Tuning an antibody Fv against a Cryobacterium LuxR family regulator

The surface this antibody Fv covers is a mostly helical patch on a LuxR family transcriptional regulator from Cryobacterium, where arginine and lysine side chains lie among small polar and hydrophobic ones. The structures and binding outcomes described here are all computed, and none comes from a measurement.

The target sequence is: MDVLTEREIEVLRSVAHGCSTAEIAAGLFISYAATKTHVRLLLTKLSARDRAQLVVLAFENSNVSPETPDARRHS

The starting Fv is: VH: QVKLQQSGAEFVKAGASVKLSCKTSGYSISDQDIHWVKQSPGQGLEWIGEIDNYEDIINYNQKFKGKATLTVDKSSSTAYMHLNSLTSEDSAVYYCTSQVGTTPSWGQGTTVTVSS VL: DIELTQSPLSLPVSLGDQASISCTSSQSLVDRDGNLFLHWYLQKPGQSPKLLIYTASNRESGVPDRFSGSGSGTDFTLKISRVEAADLGIYFCSQDMEDPLTFGGGTKLEIK

Co-folded model of the target and the binder:
Amino acid sequence: MDVLTEREIEVLRSVAHGCSTAEIAAGLFISYAATKTHVRLLLTKLSARDRAQLVVLAFENSNVSPETPDARRHS
Amino acid sequence: QVKLQQSGAEFVKAGASVKLSCKTSGYSISDQDIHWVKQSPGQGLEWIGEIDNYEDIINYNQKFKGKATLTVDKSSSTAYMHLNSLTSEDSAVYYCTSQVGTTPSWGQGTTVTVSS
Amino acid sequence: DIELTQSPLSLPVSLGDQASISCTSSQSLVDRDGNLFLHWYLQKPGQSPKLLIYTASNRESGVPDRFSGSGSGTDFTLKISRVEAADLGIYFCSQDMEDPLTFGGGTKLEIK
Repeated sequence: MDVLTEREIEVLRSVAHGCSTAEIAAGLFISYAATKTHVRLLLTKLSARDRAQLVVLAFENSNVSPETPDARRHS
Repeated sequence: QVKLQQSGAEFVKAGASVKLSCKTSGYSISDQDIHWVKQSPGQGLEWIGEIDNYEDIINYNQKFKGKATLTVDKSSSTAYMHLNSLTSEDSAVYYCTSQVGTTPSWGQGTTVTVSS
Repeated sequence: DIELTQSPLSLPVSLGDQASISCTSSQSLVDRDGNLFLHWYLQKPGQSPKLLIYTASNRESGVPDRFSGSGSGTDFTLKISRVEAADLGIYFCSQDMEDPLTFGGGTKLEIK
């Protein structure tokens, strides 16, 4: 997985937890439109086809251990 | 890629209504935001509204509330826009768009011509 | 609503010229994390708009590197280093930071 900003990680985590666009927007204090843009940028940055792939990538990212320098960022 | 095919040109009298269609393919419509955009002669682009088909939410530009009604038939992967009480100011090209990543797909546009 | 003002409205050029198009927003289009919510489209004659630049400076796939976008806050610029015939048409900026989504009024790039 490519390096994500803190905001991108927060959005990705929220999508993986099943938050609605409105819930993400409220939690991050941004608009509905801006939230949609963040999701679209994540899809592009991570080469994901849809939100289901974002969920998969979020689980892979959350399971990565910081212990060893293996190439575990690829999904 | 999402592909969008819009219905054909409409030539209607003032006071009538019209229902425009936008058929999608390439991705499940349930994963798509379908937006509608108006382009008037000599005017720029105006956002009419959207259907977020993942969350089943419809958002309208306040300017178009009461004029436009957005619906979707997920089984046929087709979005619709109903325009009521047409006037000459409604004569325009109407686009549907869909976006998954950063690249939106645009339909080819539907020309609506309203005669008095 | 966020208003986008483009300048110039008409930009006559000779092929091979550099072109520069301005888009000014009534509100900042940068969030606190530095994300930019300004995009550029080209509408060629008889076609629907096509995305050129997203997030102010990122070229869409297949867009030549003679197109460049810059700016932040409220002031944004699209530059074309060497205008070709395929570049003629109407350029629009757009914002998706706040609802309703809005577009600039357009800049027509045309031959002198």

Binder residues carry H: for the heavy chain or L: for the light chain, and target residues have no prefix. Numbering runs sequentially along each chain rather than by an antibody scheme. Each mutant is built on and compared with the baseline, the best design so far, and its substitutions are kept only if it becomes the new baseline.

H:Glu55Asp in CDR-H2 with L:Asp99Thr in CDR-L3 is predicted to be tolerated, without displacing the baseline. The shorter acid still lies against Ser20 and Thr21 and hydrogen bonds to Thr21, and it adds a bond to Tyr32. L:Asp99 only grazes Tyr32 and Ala33, and threonine grazes Ala33, so little seems to be at stake in that exchange.

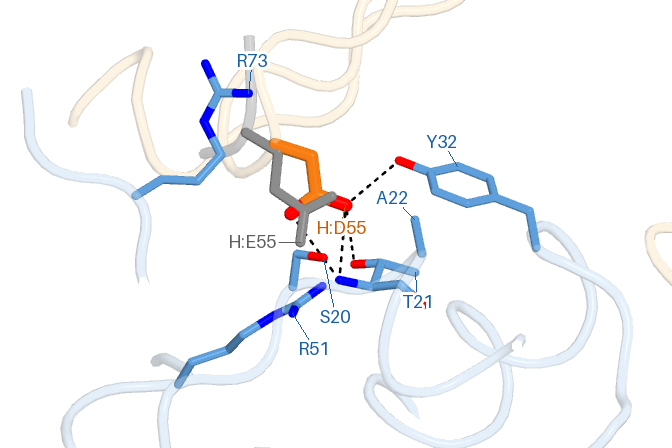
H:Glu55Asp near Ser20, Thr21 and Tyr32, with the old side chain gray, the new one orange and target residues blue. Throughout, dashed lines are the polar contacts of just the one model drawn; a bond that most other predictions lack is treated as absent in the text.

H:Ile57Leu in CDR-H2 with L:Phe37Thr in CDR-L1 is predicted to be severely damaging. In the baseline, H:Ile57 just brushes Tyr32, whereas L:Phe37 rests on Ala34, Thr37 and His38. The mutant cannot be placed reliably on the target. Losing the broad aromatic face is the likelier cause, though the pairing leaves that unproven.

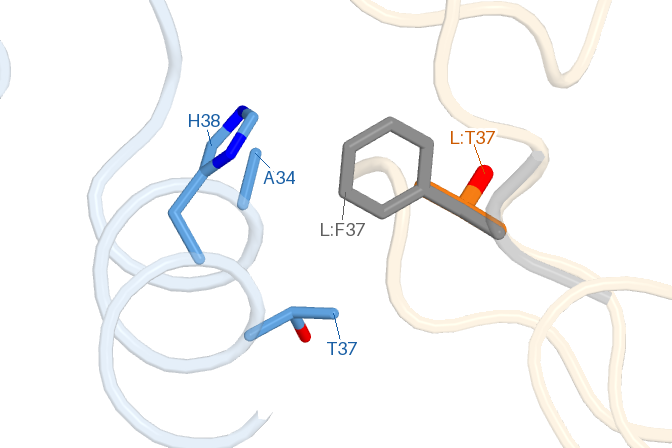
L:Phe37Thr laid onto the baseline pose, beside Ala34, Thr37 and His38.

With H:Thr102Asp in CDR-H3 and L:Arg32Leu in CDR-L1, predicted affinity is lower. H:Thr102 touches Leu41 and Thr44 and hydrogen bonds to Thr44 through side chain and backbone. Aspartate keeps only the packing against Thr44, and H:Asp33 loses its salt bridge to Arg40. Leucine removes a positive charge near Arg7, but any relief appears outweighed.

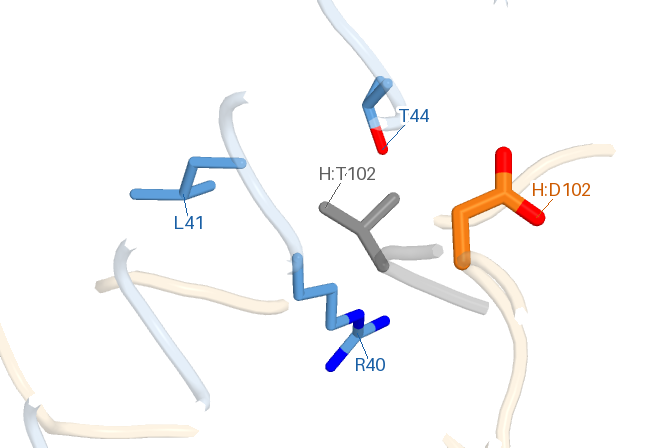
H:Thr102Asp beside Arg40, Leu41 and Thr44.

Pairing H:Ile57Val with H:Thr102Asp is predicted to impair binding. Valine settles against Tyr32, but the aspartate again gives up Leu41 and the bonds to Thr44, and the bridge from H:Asp33 to Arg40 again disappears. The same losses with a different partner suggest that a carboxylate is ill suited to this partly hydrophobic spot.

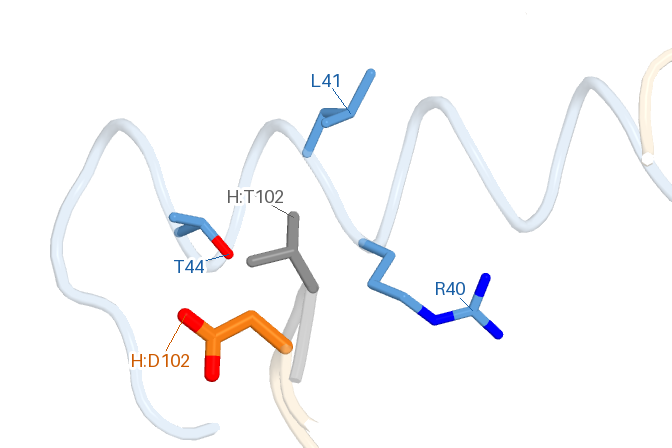
Arg40, Leu41 and Thr44 around H:Thr102Asp.

H:Gly101Leu in CDR-H3 with L:Asp99Trp leaves predicted binding essentially unchanged. Both positions start with only glancing contacts. Leucine now leans on Leu43 and tryptophan covers Tyr32 and Ala33, while a hydrogen bond to Tyr32 passes from H:Asp52 to H:Glu55. The contacts do not explain why the extra packing brings no net gain.

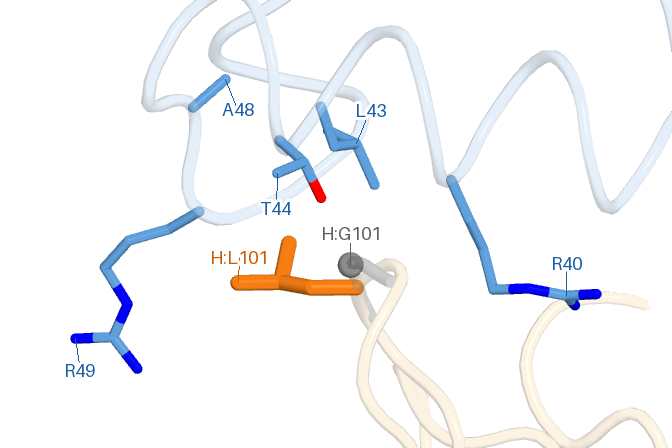
H:Gly101Leu near Arg40, Leu43 and Thr44.

H:Gln99Trp in CDR-H3 with L:Phe37Gln is predicted to destabilize the complex greatly. The original residues contact Arg40 and the patch of Ala34, Thr37 and His38, respectively, and the mutant has no trustworthy pose to compare. Both polar replacements of L:Phe37 accompany large setbacks, which implicates the ring, although the bulky tryptophan may contribute.

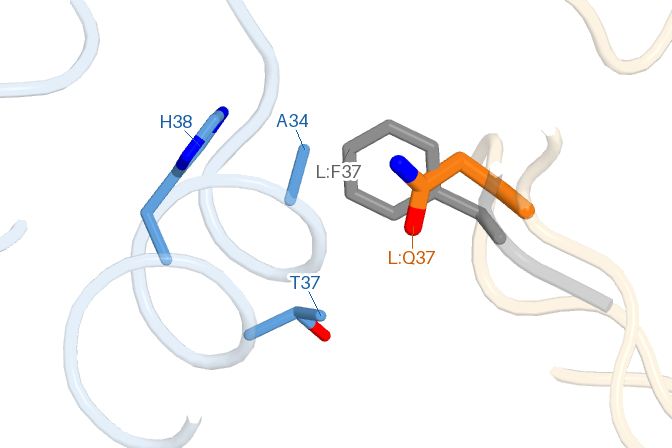
L:Phe37Gln overlaid on the baseline pose, with Ala34, Thr37 and His38.

For H:Asp33Glu in CDR-H1 with H:Thr102Tyr, predicted binding is reduced. Glutamate preserves the salt bridges to Lys36 and Arg40. Tyrosine lies against Arg40 and Leu41 but abandons Thr44, and L:Asp31 loses its hydrogen bond to His38. Since the acid keeps its role, the oversized ring is the more plausible cause.

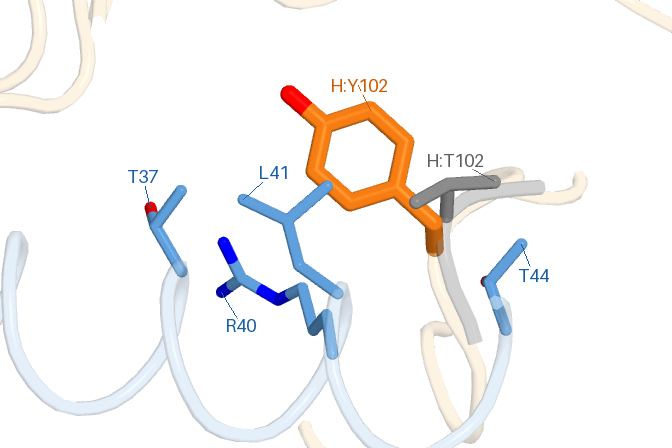
H:Thr102Tyr among Thr37, Arg40, Leu41 and Thr44.

H:Asp33Trp with H:Glu55Thr gives far lower predicted affinity. No dependable pose emerges, so only the old contacts can guide us. Tryptophan cannot replace the salt bridges to Lys36 and Arg40, and threonine may be too short to bond with Thr21 as glutamate does. Either loss could matter.

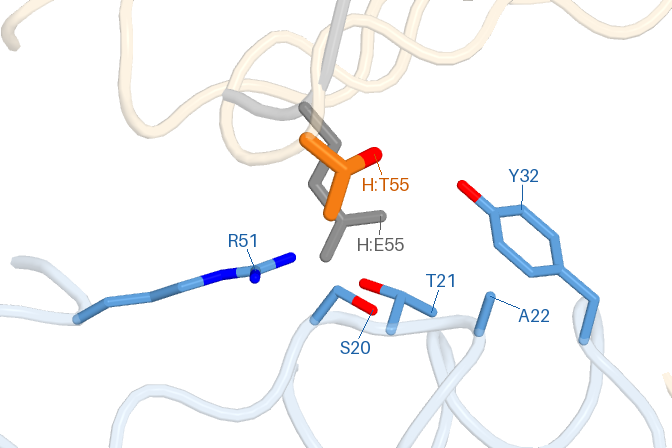
H:Glu55Thr with Ser20, Thr21, Tyr32 and Arg51.

L:Asp31Glu in CDR-L1 with L:Thr55Ser in CDR-L2 is predicted to improve binding, and this mutant becomes the baseline. Glutamate keeps the hydrogen bond to His38, packs against that ring and takes over a salt bridge to Arg7 from L:Asp33. L:Asn35 also gains a bond to His38, and H:Ile57 closes onto Tyr32. Serine largely relinquishes threonine's contact with Leu41, so the longer acid's reach is the more apparent benefit, though it is not tested alone.

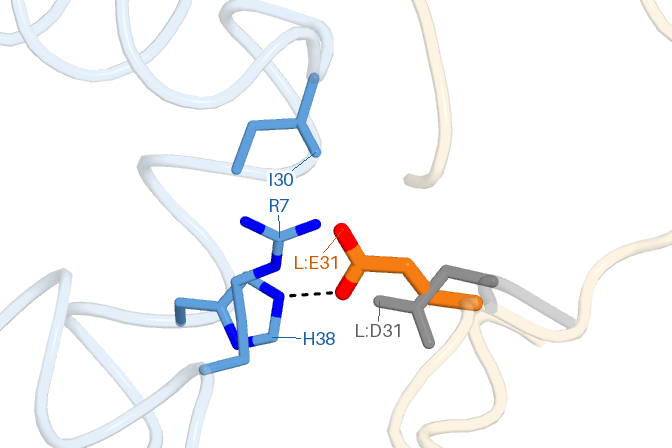
L:Asp31Glu beside Arg7, Ile30 and His38.

H:Tyr54Phe in CDR-H2 with L:Asp96Glu in CDR-L3 is predicted to be damaging. Phenylalanine rests on Arg51 as tyrosine does. Glutamate gains a salt bridge to Arg40 and keeps a side-chain bond to Thr37, but loses the packing and backbone bond there. L:Asn35 also lets go of His38, and H:Thr102 loses its side-chain bond to Thr44. A new charge pair seemingly cannot repay a disturbed fit around it.

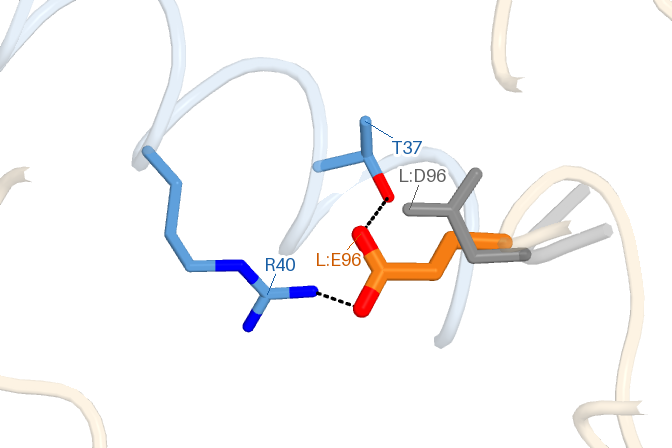
L:Asp96Glu with Thr37 and Arg40.

Combining H:Tyr54Leu and H:Ile57Tyr lowers predicted affinity. The new tyrosine reaches Ala22 as well as Tyr32, but leucine fails to hold the contact with Arg51. Salt bridges from H:Asp33 to Arg40 and from H:Glu50 to Lys36 also vanish, suggesting that changes in CDR-H2 can unsettle the neighboring charge pairs.

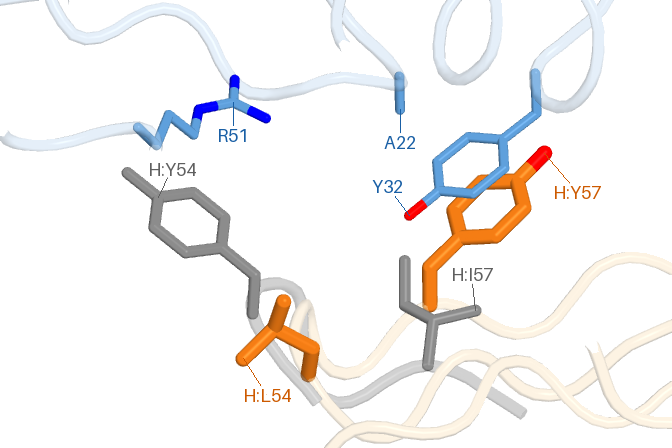
H:Tyr54Leu and H:Ile57Tyr near Ala22, Tyr32 and Arg51.

H:Asp31Pro in CDR-H1 with H:Gln99Leu is predicted to be tolerated, and the baseline stays. Proline removes an acid near the target's Asp50, while leucine loses glutamine's contact with Arg40. Elsewhere, L:Asp96 bridges to Arg40 and the H:Gly101 backbone bonds to Thr44, but some contacts with Tyr32 and Leu41 lapse. Gains and losses appear to cancel.

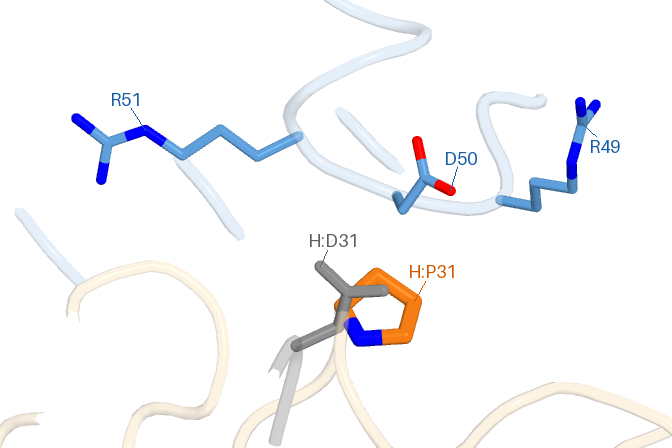
H:Asp31Pro beside Arg49, Asp50 and Arg51.

H:Gln99Tyr with L:Asp99Phe is predicted to be advantageous, and both are carried forward. Tyrosine maintains the packing against Arg40, a side chain that often pairs well with aromatic rings. Phenylalanine turns a faint touch on Ala33 into packing against Tyr32 and Ala33. Tryptophan makes those same contacts in an earlier mutant with no net gain, so the credit cannot simply go to filling that space.

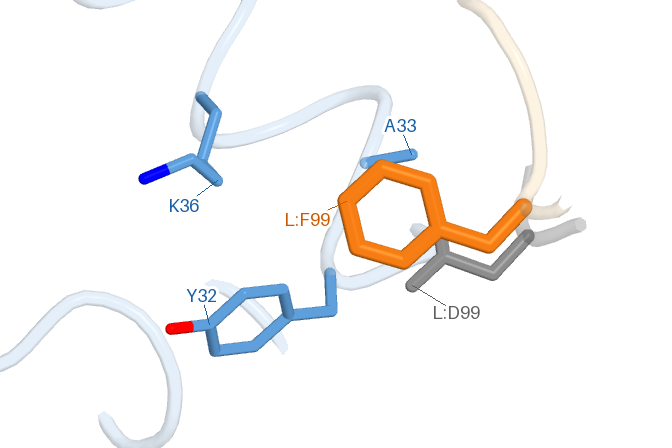
L:Asp99Phe near Tyr32, Ala33 and Lys36.

With H:Glu50Arg in CDR-H2 and H:Thr102Tyr, predicted binding is sharply reduced. Arginine makes contact with Tyr32, but replaces a salt bridge to Lys36 with a positive charge near Lys36 and Arg40, and H:Asp33 loses its own bridge to Lys36. Tyrosine meets Arg40 and Leu41 while holding Thr44 only through its backbone. Charge repulsion probably compounds an already doubtful substitution.

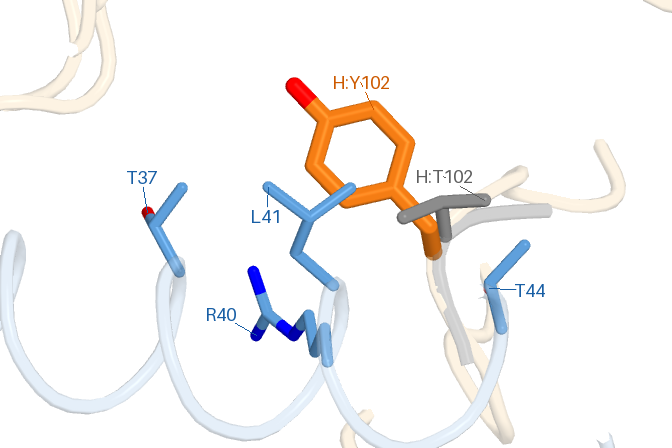
Thr37, Arg40, Leu41 and Thr44 around H:Thr102Tyr.

H:Tyr27His in CDR-H1 with H:Glu55Asn leaves predicted affinity about level, so neither is kept. Histidine retains the contact with Arg49 and adds a bond to its backbone. Asparagine still hydrogen bonds to Thr21 and Tyr32, but loses the packing on Ser20 and Thr21, the bond to the Thr21 backbone and a salt bridge that glutamate makes to Arg51 in this baseline. The charge may be dispensable, unless histidine is compensating.

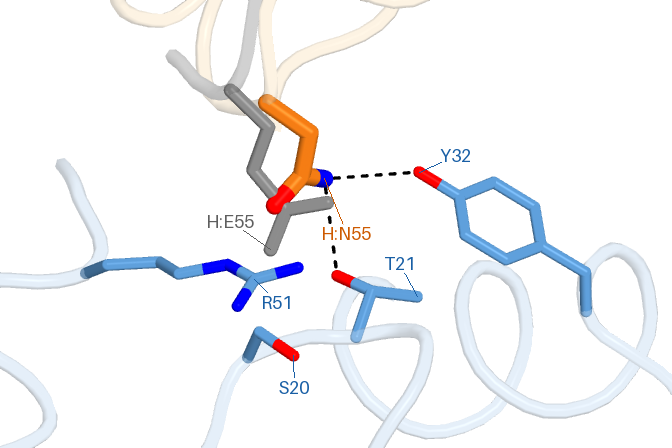
H:Glu55Asn among Ser20, Thr21, Tyr32 and Arg51.

H:Glu55Tyr with L:Arg32Tyr is predicted to impair binding severely. L:Tyr32 replaces a like-charge encounter with packing against Arg7, which looks harmless. H:Tyr55 touches Ser20 and Arg51 but forfeits the salt bridge and the hydrogen bonds to Thr21 and Tyr32. The tolerated aspartate and asparagine both bond to those residues, which suggests that this polar fit matters.

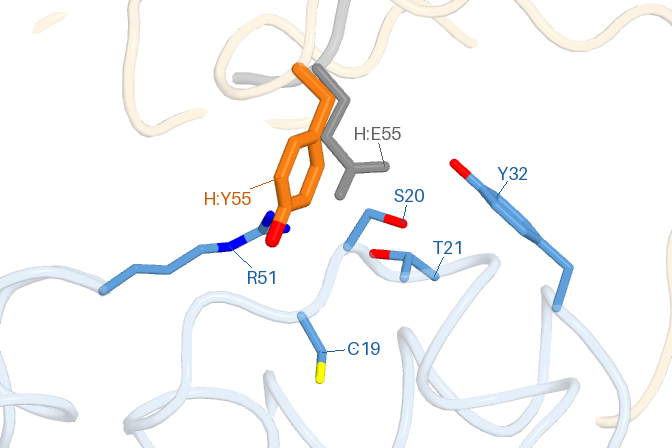
H:Glu55Tyr beside Ser20, Thr21, Tyr32 and Arg51.

H:Thr102Val with L:Arg32Ser is predicted to stabilize the complex, and the pair joins the baseline. Valine has nearly threonine's shape, with a methyl in place of the hydroxyl. It loses the side-chain bond to Thr44, yet keeps the backbone bond and the packing on Leu41 and Thr44, and adds Arg40. Serine removes the positive charge near Arg7, while L:Glu31 gains contact with Ile30 and L:Phe37 slips off His38. Better packing and less repulsion may both contribute.

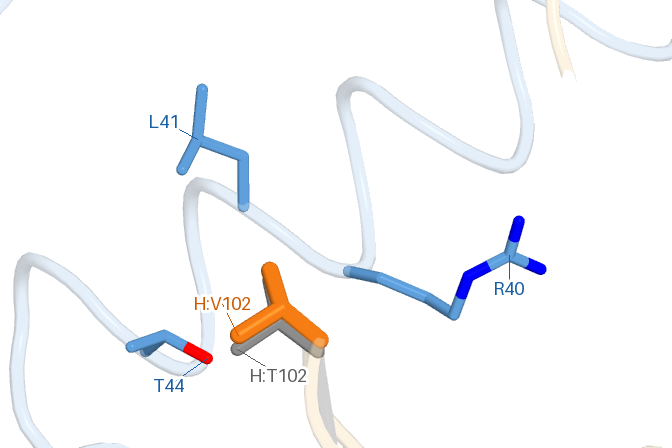
H:Thr102Val with Arg40, Leu41 and Thr44.

For H:Asp33Val with H:Asp52Glu in CDR-H2, predicted affinity is much lower. Both aspartates form salt bridges to Lys36 in the baseline, and H:Asp33 also pairs with Arg40. The mutant's placement is too uncertain to read, but valine necessarily removes a charge, and the longer glutamate may fit the cluster poorly.

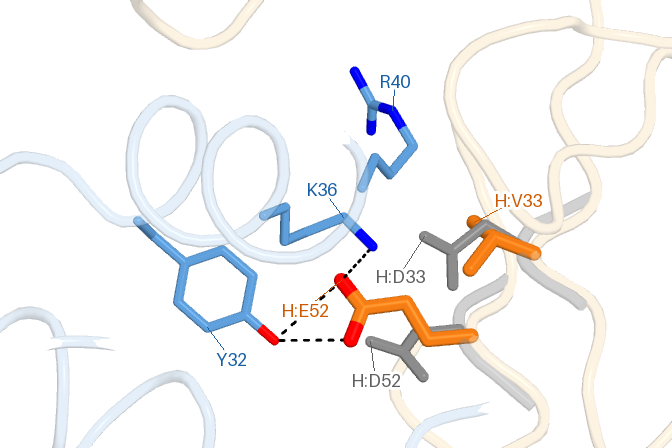
H:Asp33Val and H:Asp52Glu with Tyr32, Lys36 and Arg40.

The best design overall carries H:Gln99Tyr, H:Thr102Val, L:Asp31Glu, L:Arg32Ser, L:Thr55Ser and L:Asp99Phe. Its predicted binding is greatly improved over the start, and its modelled interface is moderately confident.

Its sequence is: VH: QVKLQQSGAEFVKAGASVKLSCKTSGYSISDQDIHWVKQSPGQGLEWIGEIDNYEDIINYNQKFKGKATLTVDKSSSTAYMHLNSLTSEDSAVYYCTSYVGVTPSWGQGTTVTVSS VL: DIELTQSPLSLPVSLGDQASISCTSSQSLVESDGNLFLHWYLQKPGQSPKLLIYSASNRESGVPDRFSGSGSGTDFTLKISRVEAADLGIYFCSQDMEFPLTFGGGTKLEIK

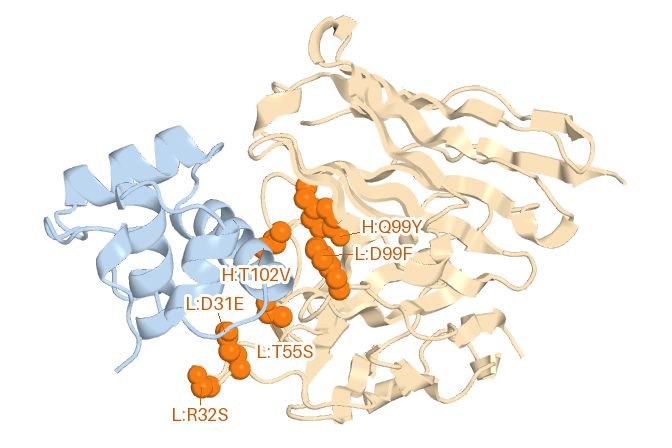
The whole final complex, with the target pale blue, the binder pale orange and side chains that differ from the start as orange spheres.

For this target, the predictions favor acids facing the basic residues: H:Asp33, H:Glu50 and H:Asp52 around Lys36, H:Asp33 and L:Asp96 at Arg40, and a glutamate at L:31 long enough to span Arg7 and His38. At H:55 they favor an acid or amide that hydrogen bonds to Thr21 and Tyr32. Around these polar contacts they favor aromatic rings, with L:Phe37 on Ala34 and Thr37, H:Tyr54 on Arg51, H:Tyr99 on Arg40 and L:Phe99 on Tyr32 and Ala33. A compact, branched residue suits H:102 against Leu41 and Thr44, and a small neutral one suits L:32 beside Arg7.

Because the substitutions come in pairs, these single-position preferences remain inferences. With that caution, the predictions argue against removing or reversing the charges around Lys36, replacing L:Phe37 with a polar residue, lengthening L:Asp96, putting a large ring at H:55, or placing an acid or a bulky aromatic at H:102.